Substitutions in an antibody Fv against a DUF2288 protein

The target is a DUF2288 domain-containing protein from Myxococcota.

Target sequence: MRETLLASMGPIEFSDIRAHLARGAVILVDPSLDLLEVGEAVARDDKARVGTWIEKGLIGKPTLEQIEAWSKIEGPAWTSLVVQPFVLIREGVTSNEPS

Starting Fv, numbered sequentially along each chain: VH: QVQLQESGAELVRPGASVKLSCKASGYTFNDPFMNWVKQRPGQGLEWIGNINLFLNTINYNQKFKDKATLTVDKSSNTAYIQLSSPTSEDSAVYYCTRYDDDIPYWGQGTTLTVSA VL: DIQLTQSPALMSASPGEKVTMTCSASSSAYVIYWYQQKPRSSPKPWIYLTSKLASGVPARFSGSGSGTSYSLTISSMEAEDAATYYCQQALNGLWTFGGGTKLELK

A model of the two together, with the target as the first chain:
């Protein structure tokens, strides 16, 4: 599982995020969280951990204001992680951060 | 490719609750939602809402929040829409639809007729 | 809520004419979908991600736009193109449809 998730991790630009937003698939992950750790919890259907992060505002849908701000940024300014059927998005480009 | 098998046409009396179904097969993992759309004869398309097939979370169009109840049975991969207290205004074709890759696929529609 | 307004509601075109119809959004939509619908049929995906043609859609169709202004264009009208066209946005999985443009063969 962790290897498969890590293989899907990479930089993404707004033009690609738009498609995932249109499918309702985007989960915005706070920069304070480890993207792989969140991805593993989602993949395992760990409702308690995911629910706690939602209640704390650490994961959720991006706001319209955030999306508008993203639309003005060119190039790959985000990191994506695919956890079918979702795409987790964290601001900033990451090169293989340890968890 | 996703395939959507919808329940058949319904004729109901006013006030009799009705529940329409949409069974998905050929499932893809890139779309978490089943969407429901209403179309009255000669009218445009209205989004009713969607249900997340993995989390059972629901988004409603506010117009339909007191009319429609969306549910899912994960074991049969079947989504449902229940219409409360139907009136003639609820007579329409009801579509289920969901993405397969970046393209929304639509069922053939279920015609609901609410008799006078 | 992003509202979509399609213009015109009704139009006619002769074979060979260029057809353009518009979809205006109340705020930035970022991605627009288009559907073709003929009588007694479900809507068919026609254009997705603003500008990409769905499978089987003739190359005479194109989609364009950004921000709040989007369009569907037919470079040369054919009889089979007579239909109603709907635009749709789906930001964060929340759908809105335009009111439709009915295109008739003149």
């Amino acid at each position: 599982m962790r290897e498969t998730l890590l293989a899907s991790m990479g930089p993404i630009e707004f033009s690609d995020i738009r498609a995932h937003l249109a499918r309702g698939a985007v989960i915005l992950v706070d920069p304070s969280l480890d993207l792989l750790e969140v991805g593993e919890a989602v993949a395992r259907d760990d409702k308690a951990r995911v629910g706690t992060w939602i209640e704390k505002g650490l994961i959720g849908k991006p706001t319209l204001e955030q999306i508008e701000a993203w639309s003005k940024i060119e190039g790959p300014a985000w990191t994506s992680l695919v956890v079918q059927p979702f795409v987790l998005i964290r601001e900033g480009v990451t090169s293989n951060e340890p968890s | 490719q996703v395939q959507l098998q919808e329940s058949g046409a319904e004729l109901v009396r006013p006030g009799a609750s009705v529940k329409l179904s949409c069974k998905a097969s050929g499932y893809t993992f890139n779309d978490p939602f089943m969407n429901w759309v209403k179309q009255r004869p000669g009218q445009g398309l209205e989004w009713i809402g969607n249900i997340n097939l993995f989390l059972n979370t629901i988004n409603y169009n506010q117009k339909f929040k007191d009319k429609a109840t969306l549910t899912v049975d994960k074991s049969s991969n079947t989504a449902y829409i229940q219409l409360s207290s139907p009136t003639s205004e609820d007579s329409a074709v009801y579509y289920c639809t969901r993405y397969d890759d970046d393209i929304p696929y639509w069922g053939q529609g279920t015609t609901l007729t609410v008799s006078a | 809520d992003i509202q979509l307004t399609q213009s015109p509601a009704l139009m006619s075109a002769s074979p060979g004419e260029k057809v353009t119809m518009t979809c205006s959004a109340s705020s930035s939509a970022y991605v627009i979908y288009w559907y073709q619908q003929k009588p007694r049929s479900s809507p068919k995906p026609w254009i997705y991600l603003t500008s990409k043609l769905a499978s089987g859609v003739p190359a005479r169709f194109s989609g364009s736009g950004s921000g709040t202004s989007y369009s569907l264009t037919i470079s040369s009208m054919e009889a089979e193109d007579a239909a109603t066209y709907y635009c749709q946005q789906a930001l964060n999985g929340l759908w809105t449809f335009g009111g439709g443009t009915k295109l008739e063969l003149k």

All structures and binding changes here come from computational modelling, not measurement.

The first variant is heavy-chain Y99->F / light-chain G93->N. Y99, in CDR-H3, hydrogen-bonds to the backbone of target A22 and rests against A22 and R23, while G93, in CDR-L3, only grazes target L21 to G24. The predicted binding verdict is strongly unfavorable, and the starting design remains the reference. No reliable pose emerges. Losing the tyrosine hydroxyl is a plausible cause, but the paired substitutions cannot be separated.

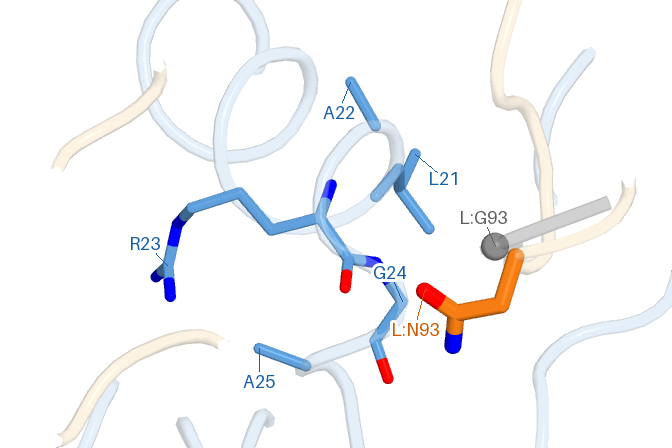
Light-chain G93->N laid onto the earlier pose near target L21 to A25, with the old side chain gray, the new one orange and target residues blue. In every panel, a dashed line is a polar contact in that particular model; the text counts only contacts that most of the models share.

Heavy-chain F33->L / light-chain V31->G alters CDR-H1 and CDR-L1, where F33 lies against target G24 and V31 against target R18. The predicted verdict is a severely impaired binder. The model cannot place it with confidence. Glycine removes a side chain and may loosen the loop, though either substitution could be responsible.

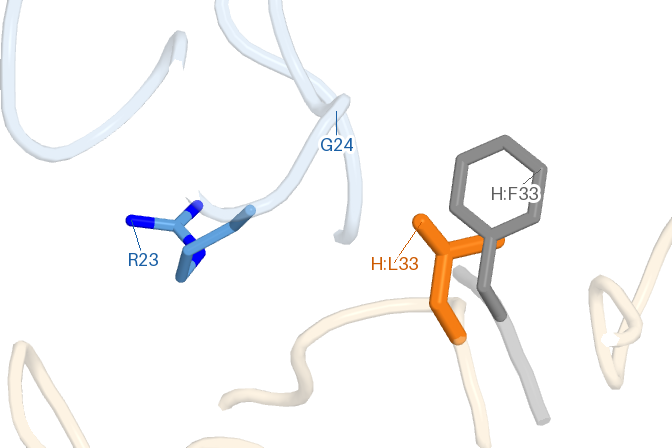
Heavy-chain F33->L with target R23 and G24.

Heavy-chain N52->R replaces a CDR-H2 residue that just brushes target F86. It is expected to weaken the complex greatly. With no dependable pose, the reason is uncertain, but a long, charged arginine may not fit beside this hydrophobic part of the target.

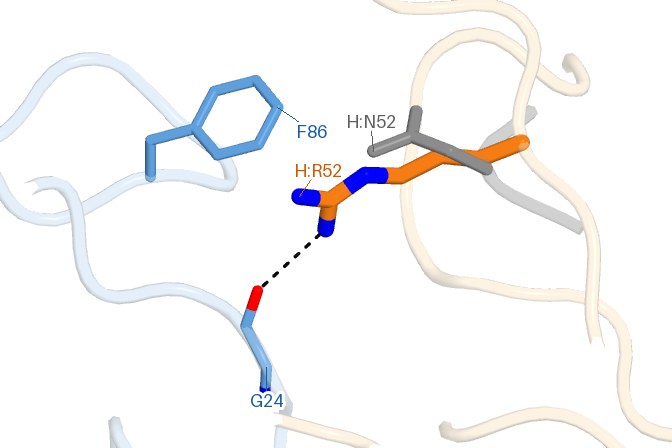
Heavy-chain N52->R with target G24 and F86.

Next comes heavy-chain F33->L / light-chain G93->D, changing the ring against target G24 and the glycine near target L21 to G24. According to the prediction, the pair makes the binder better at holding the target, and it becomes the reference. L33 lies against target R23, and D93 forms a salt bridge with target K61. Heavy-chain D31 gains a salt bridge to R23, heavy-chain F54 reaches target I27 and V50, and heavy-chain P32 leaves target P85. The new charge pairs probably help, although neither substitution earns the credit alone. L33 is evidently tolerated here, which casts suspicion on light-chain V31->G in the earlier pair.

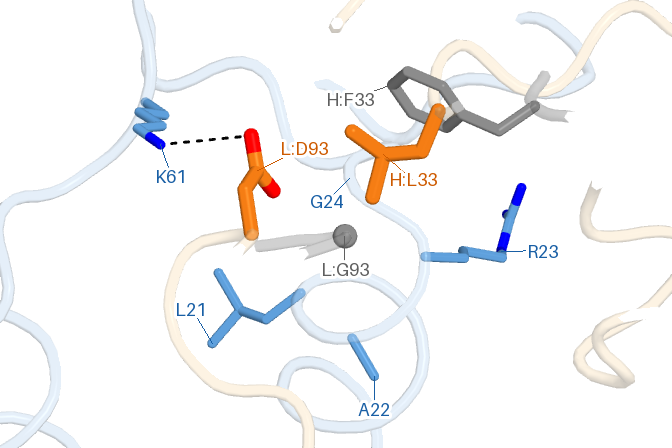
Light-chain G93->D / heavy-chain F33->L with target L21 to G24 and K61.

Heavy-chain N30->G removes a CDR-H1 side chain that, in the reference, only skims target P85 and F86. The computed verdict on binding is unfavorable. G30 skims the same residues, but heavy-chain L33 loses its contact with target R23. The effect seems indirect, perhaps through a more flexible loop.

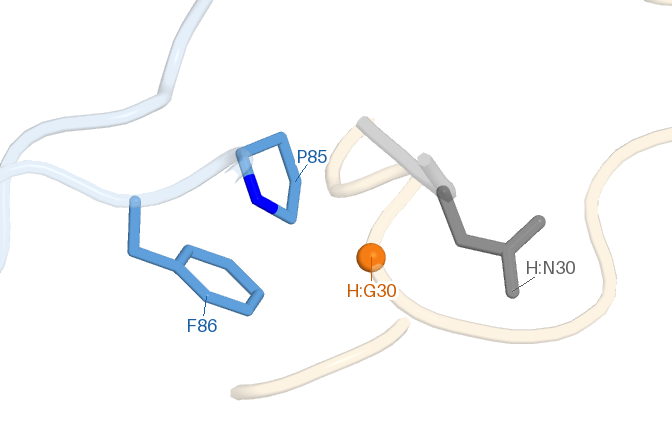
Heavy-chain N30->G with target P85 and F86.

Heavy-chain Y99->Q replaces the tyrosine that hydrogen-bonds to the target A22 backbone and covers A22 and R23. This variant is predicted to be an impaired binder. Q99 still meets R23 but loses both interactions with A22, and heavy-chain L33 also slips off R23. Glutamine can donate a hydrogen bond, yet apparently lacks the reach and rigidity to deliver it here.

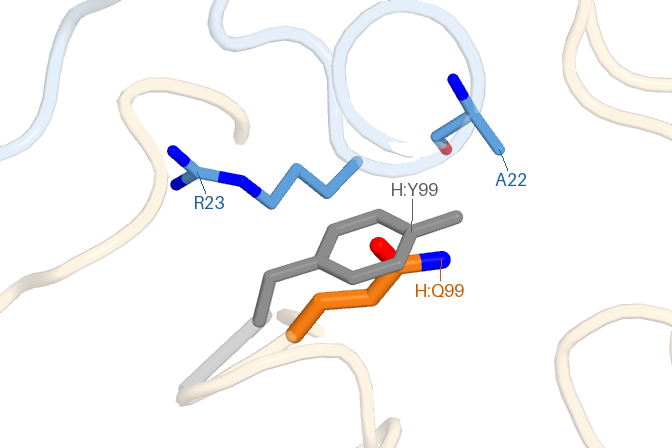
Heavy-chain Y99->Q with target A22 and R23.

Heavy-chain Y99->L puts an aliphatic side chain at the same site against target A22 and R23. The complex is expected to be much weaker. No trustworthy pose is found. Leucine has neither ring nor hydroxyl, suggesting that hydrophobicity alone is not enough.

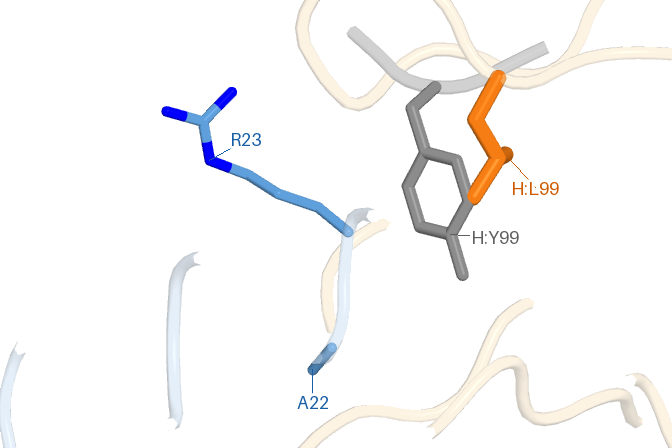
Heavy-chain Y99->L with target A22 and R23.

Light-chain A90->G removes a CDR-L3 methyl group that touches target A22. The prediction has this binder holding the target better, so it is the new reference. G90 makes only glancing contact with target L21 and A22. No added contact explains the gain, but glycine may ease crowding against the target helix or let the loop settle differently.

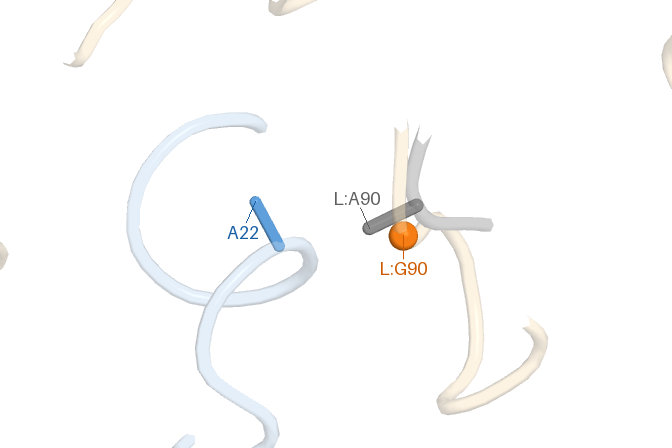
Light-chain A90->G with target A22.

Heavy-chain Y99->E introduces an acid where the tyrosine bonds to the target A22 backbone and leans on R23. The modelled binding verdict is highly unfavorable. E99 makes no lasting target contact. Heavy-chain D31 loses its salt bridge to R23, and light-chain Y30 loses hydrogen bonds to target R18 and S71, although heavy-chain L55 picks up target I27. A nearby arginine does not guarantee a salt bridge, and a carboxylate cannot donate a hydrogen bond to a backbone carbonyl, the tyrosine's likely partner.

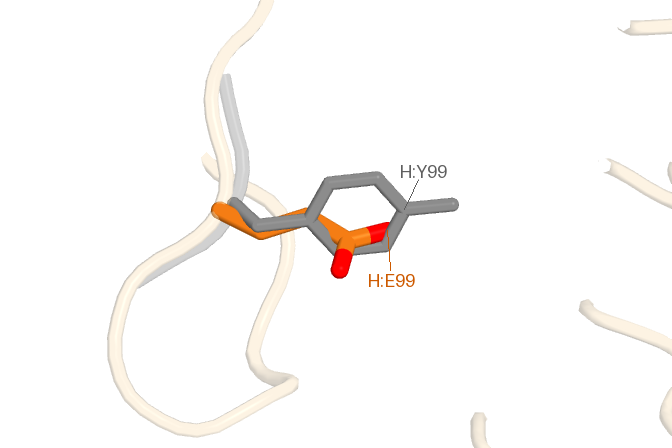
Heavy-chain Y99->E, with the old binder laid onto the new pose and no target residue close enough to draw.

Light-chain G90->M adds a long side chain where glycine scarcely meets target L21 and A22. The computed result is an impaired binder. M90 lies against A22, and neighboring contacts shift: light-chain N92 and D93 gain contacts with target K61, while light-chain Y30 takes over target I67 from N92 and loses its hydrogen bond to target S71. The extra bulk may displace the loops, so that added contacts do not mean a better fit.

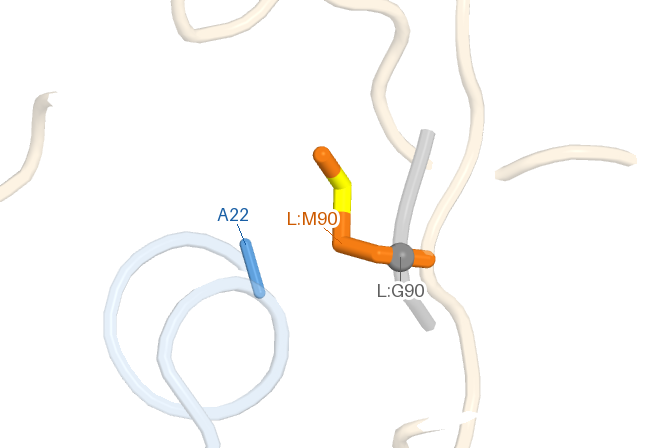
Light-chain G90->M with target A22.

Light-chain G90->I places a branched side chain at that same position beside target L21 and A22. It is expected to weaken the complex sharply. The pose is unresolved. The order of glycine, alanine, methionine and isoleucine suggests a tight space, where branching near the backbone is harder to accommodate than a flexible chain.

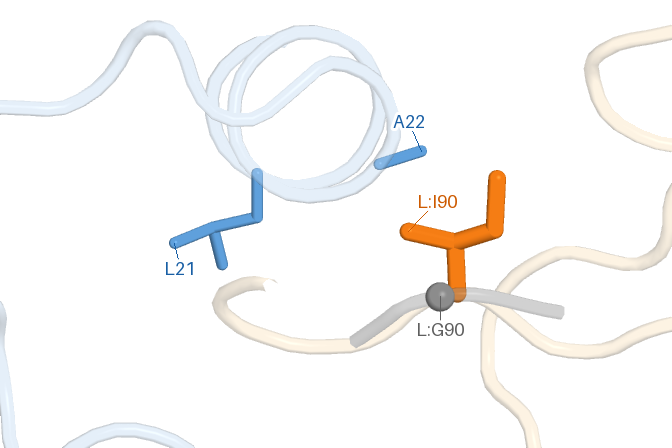
Light-chain G90->I with target L21 and A22.

Light-chain V31->F / Y33->V changes two CDR-L1 residues, with V31 touching target R18 and A22, and Y33 touching A22. By the prediction, the binder is worse at holding the target. F31 meets target L21 and A22 but not R18, and V33 has no persistent contact. Light-chain Y30 gains target I67 and a hydrogen bond to target E68, while light-chain N92 loses I67. The relocated ring seems not to replace the original coverage of the helix, though the separate effects are unknown.

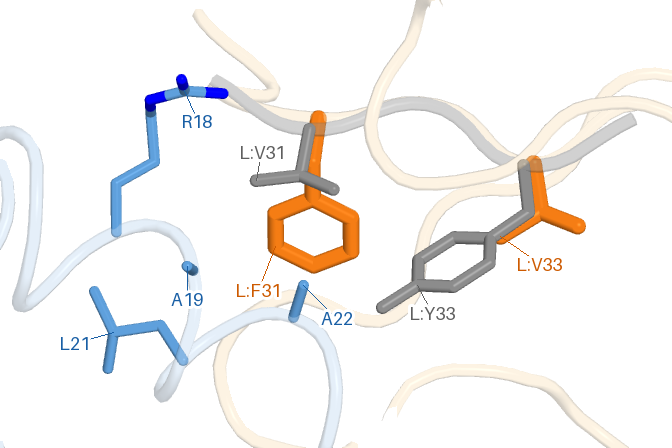
Light-chain V31->F / Y33->V with target R18, A19, L21 and A22.

Light-chain L91->Q replaces a CDR-L3 leucine nestled against target L21 and I67. The predicted verdict for binding is very unfavorable. Q91 finds no stable contact. Light-chain N92 loses I67, light-chain Y30 its hydrogen bond to target S71, and heavy-chain D31 its salt bridge to target R23, although heavy-chain P32 regains target P85. A polar amide is probably a poor match for this hydrophobic patch between two helices.

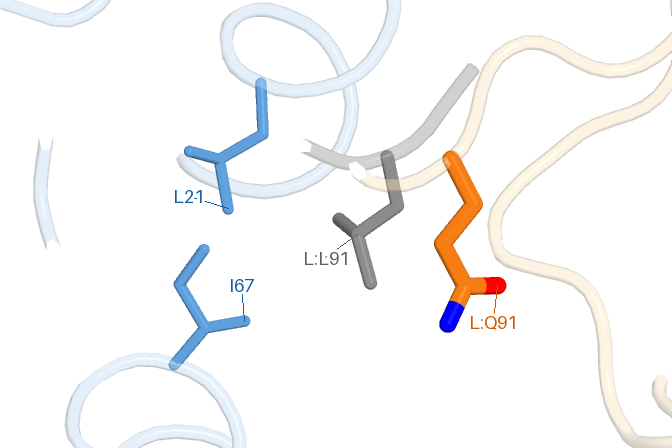
Light-chain L91->Q with target L21 and I67.

Heavy-chain F54->S exchanges a CDR-H2 ring that sits among target I27, V42, V50 and F86. The prediction is a badly impaired binder. No convincing pose remains. A small, polar serine would presumably leave this hydrophobic pocket unfilled.

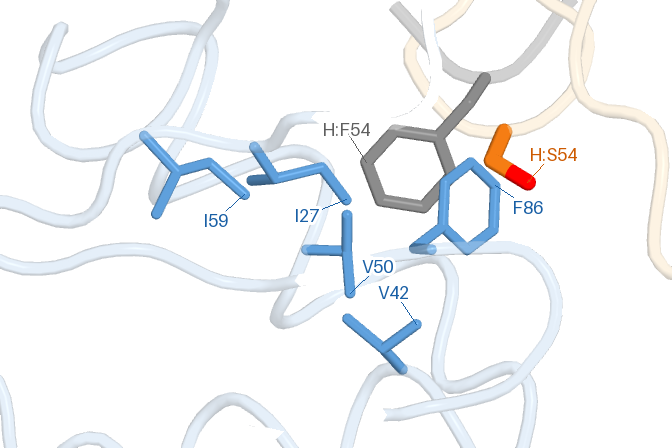
Heavy-chain F54->S with target I27, V42, V50, I59 and F86.

Heavy-chain L33->W enlarges the CDR-H1 residue lying against target R23 and G24. It is expected to weaken the complex by a wide margin. The model settles on no clear arrangement. Since both phenylalanine and leucine can occupy this position, the larger indole may simply exceed the space available.

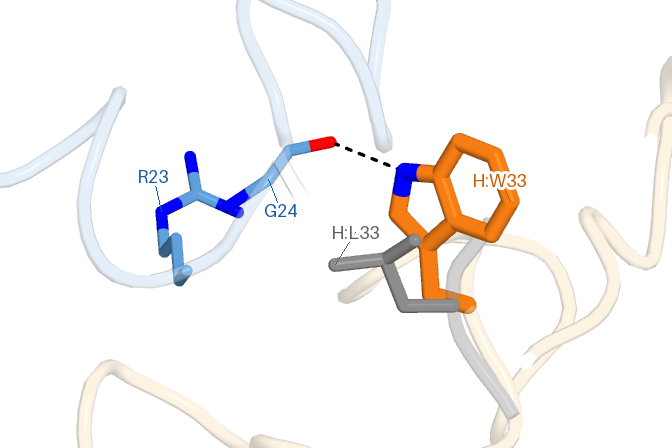
Heavy-chain L33->W with target R23 and G24.

Heavy-chain L55->F puts a ring in place of the CDR-H2 leucine that contacts target I54, G60 and K61. According to the prediction, the binder holds the target better, and the substitution is kept. F55 retains those contacts and adds target I27. Heavy-chain F29 and D31 gain target P85, and light-chain Y30 replaces light-chain N92 on target I67. The broader side chain likely extends the hydrophobic cover provided by neighboring F54.

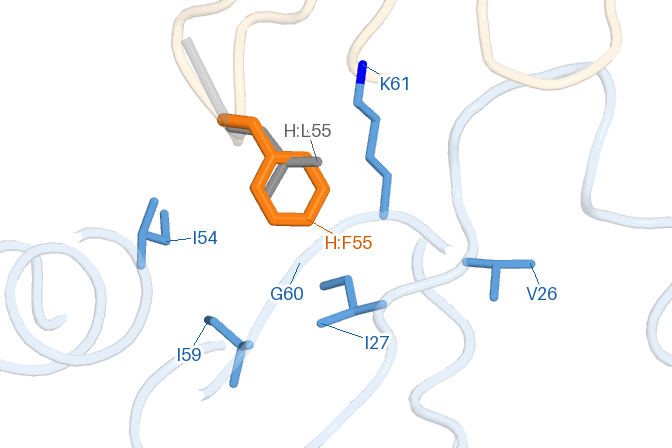
Heavy-chain L55->F with target V26, I27, I54, I59, G60 and K61.

The best design overall carries heavy-chain F33->L / L55->F and light-chain A90->G / G93->D. It is predicted to bind far better than the starting design, with a confidently modelled interface.

Final Fv: VH: QVQLQESGAELVRPGASVKLSCKASGYTFNDPLMNWVKQRPGQGLEWIGNINLFFNTINYNQKFKDKATLTVDKSSNTAYIQLSSPTSEDSAVYYCTRYDDDIPYWGQGTTLTVSA VL: DIQLTQSPALMSASPGEKVTMTCSASSSAYVIYWYQQKPRSSPKPWIYLTSKLASGVPARFSGSGSGTSYSLTISSMEAEDAATYYCQQGLNDLWTFGGGTKLELK

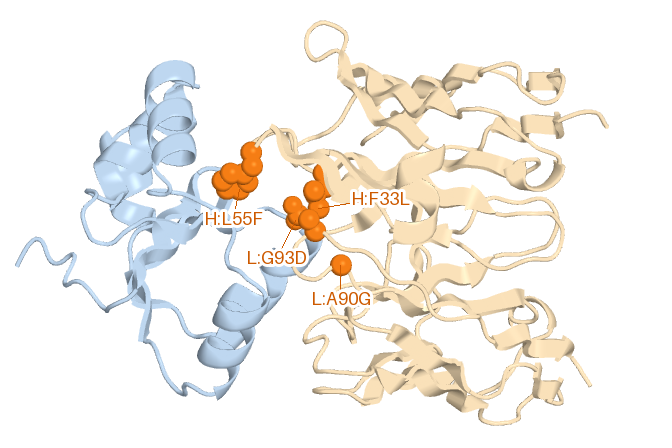
The whole final complex, with the target pale blue, the binder pale orange and side chains that differ from the start as orange spheres.

For this target, the predictions favor hydrophobic side chains on two patches. Heavy-chain F54 and F55 supply aromatic rings to the surface around target I27, V42, V50, I54 and F86, while light-chain L91 covers target L21, L64 and I67. Polar replacements at heavy-chain 54 or light-chain 91 are strongly disfavored.

Along the target helix from R18 to R23, the predictions favor tyrosine at heavy-chain 99, which combines a ring with a hydrogen bond to the A22 backbone. Light-chain Y30, V31 and Y33 also line this helix, though none is tested alone. The favored design pairs acids with the target's basic residues, heavy-chain D31 and D102 with R23 and light-chain D93 with K61, but an acid at heavy-chain 99 fares poorly.

Where space appears limited, the predictions favor glycine at light-chain 90 and a moderate hydrophobic side chain such as leucine at heavy-chain 33, with added bulk to be avoided at both. They also favor keeping heavy-chain N30 over glycine and N52 over arginine, even though these asparagines hardly touch the target.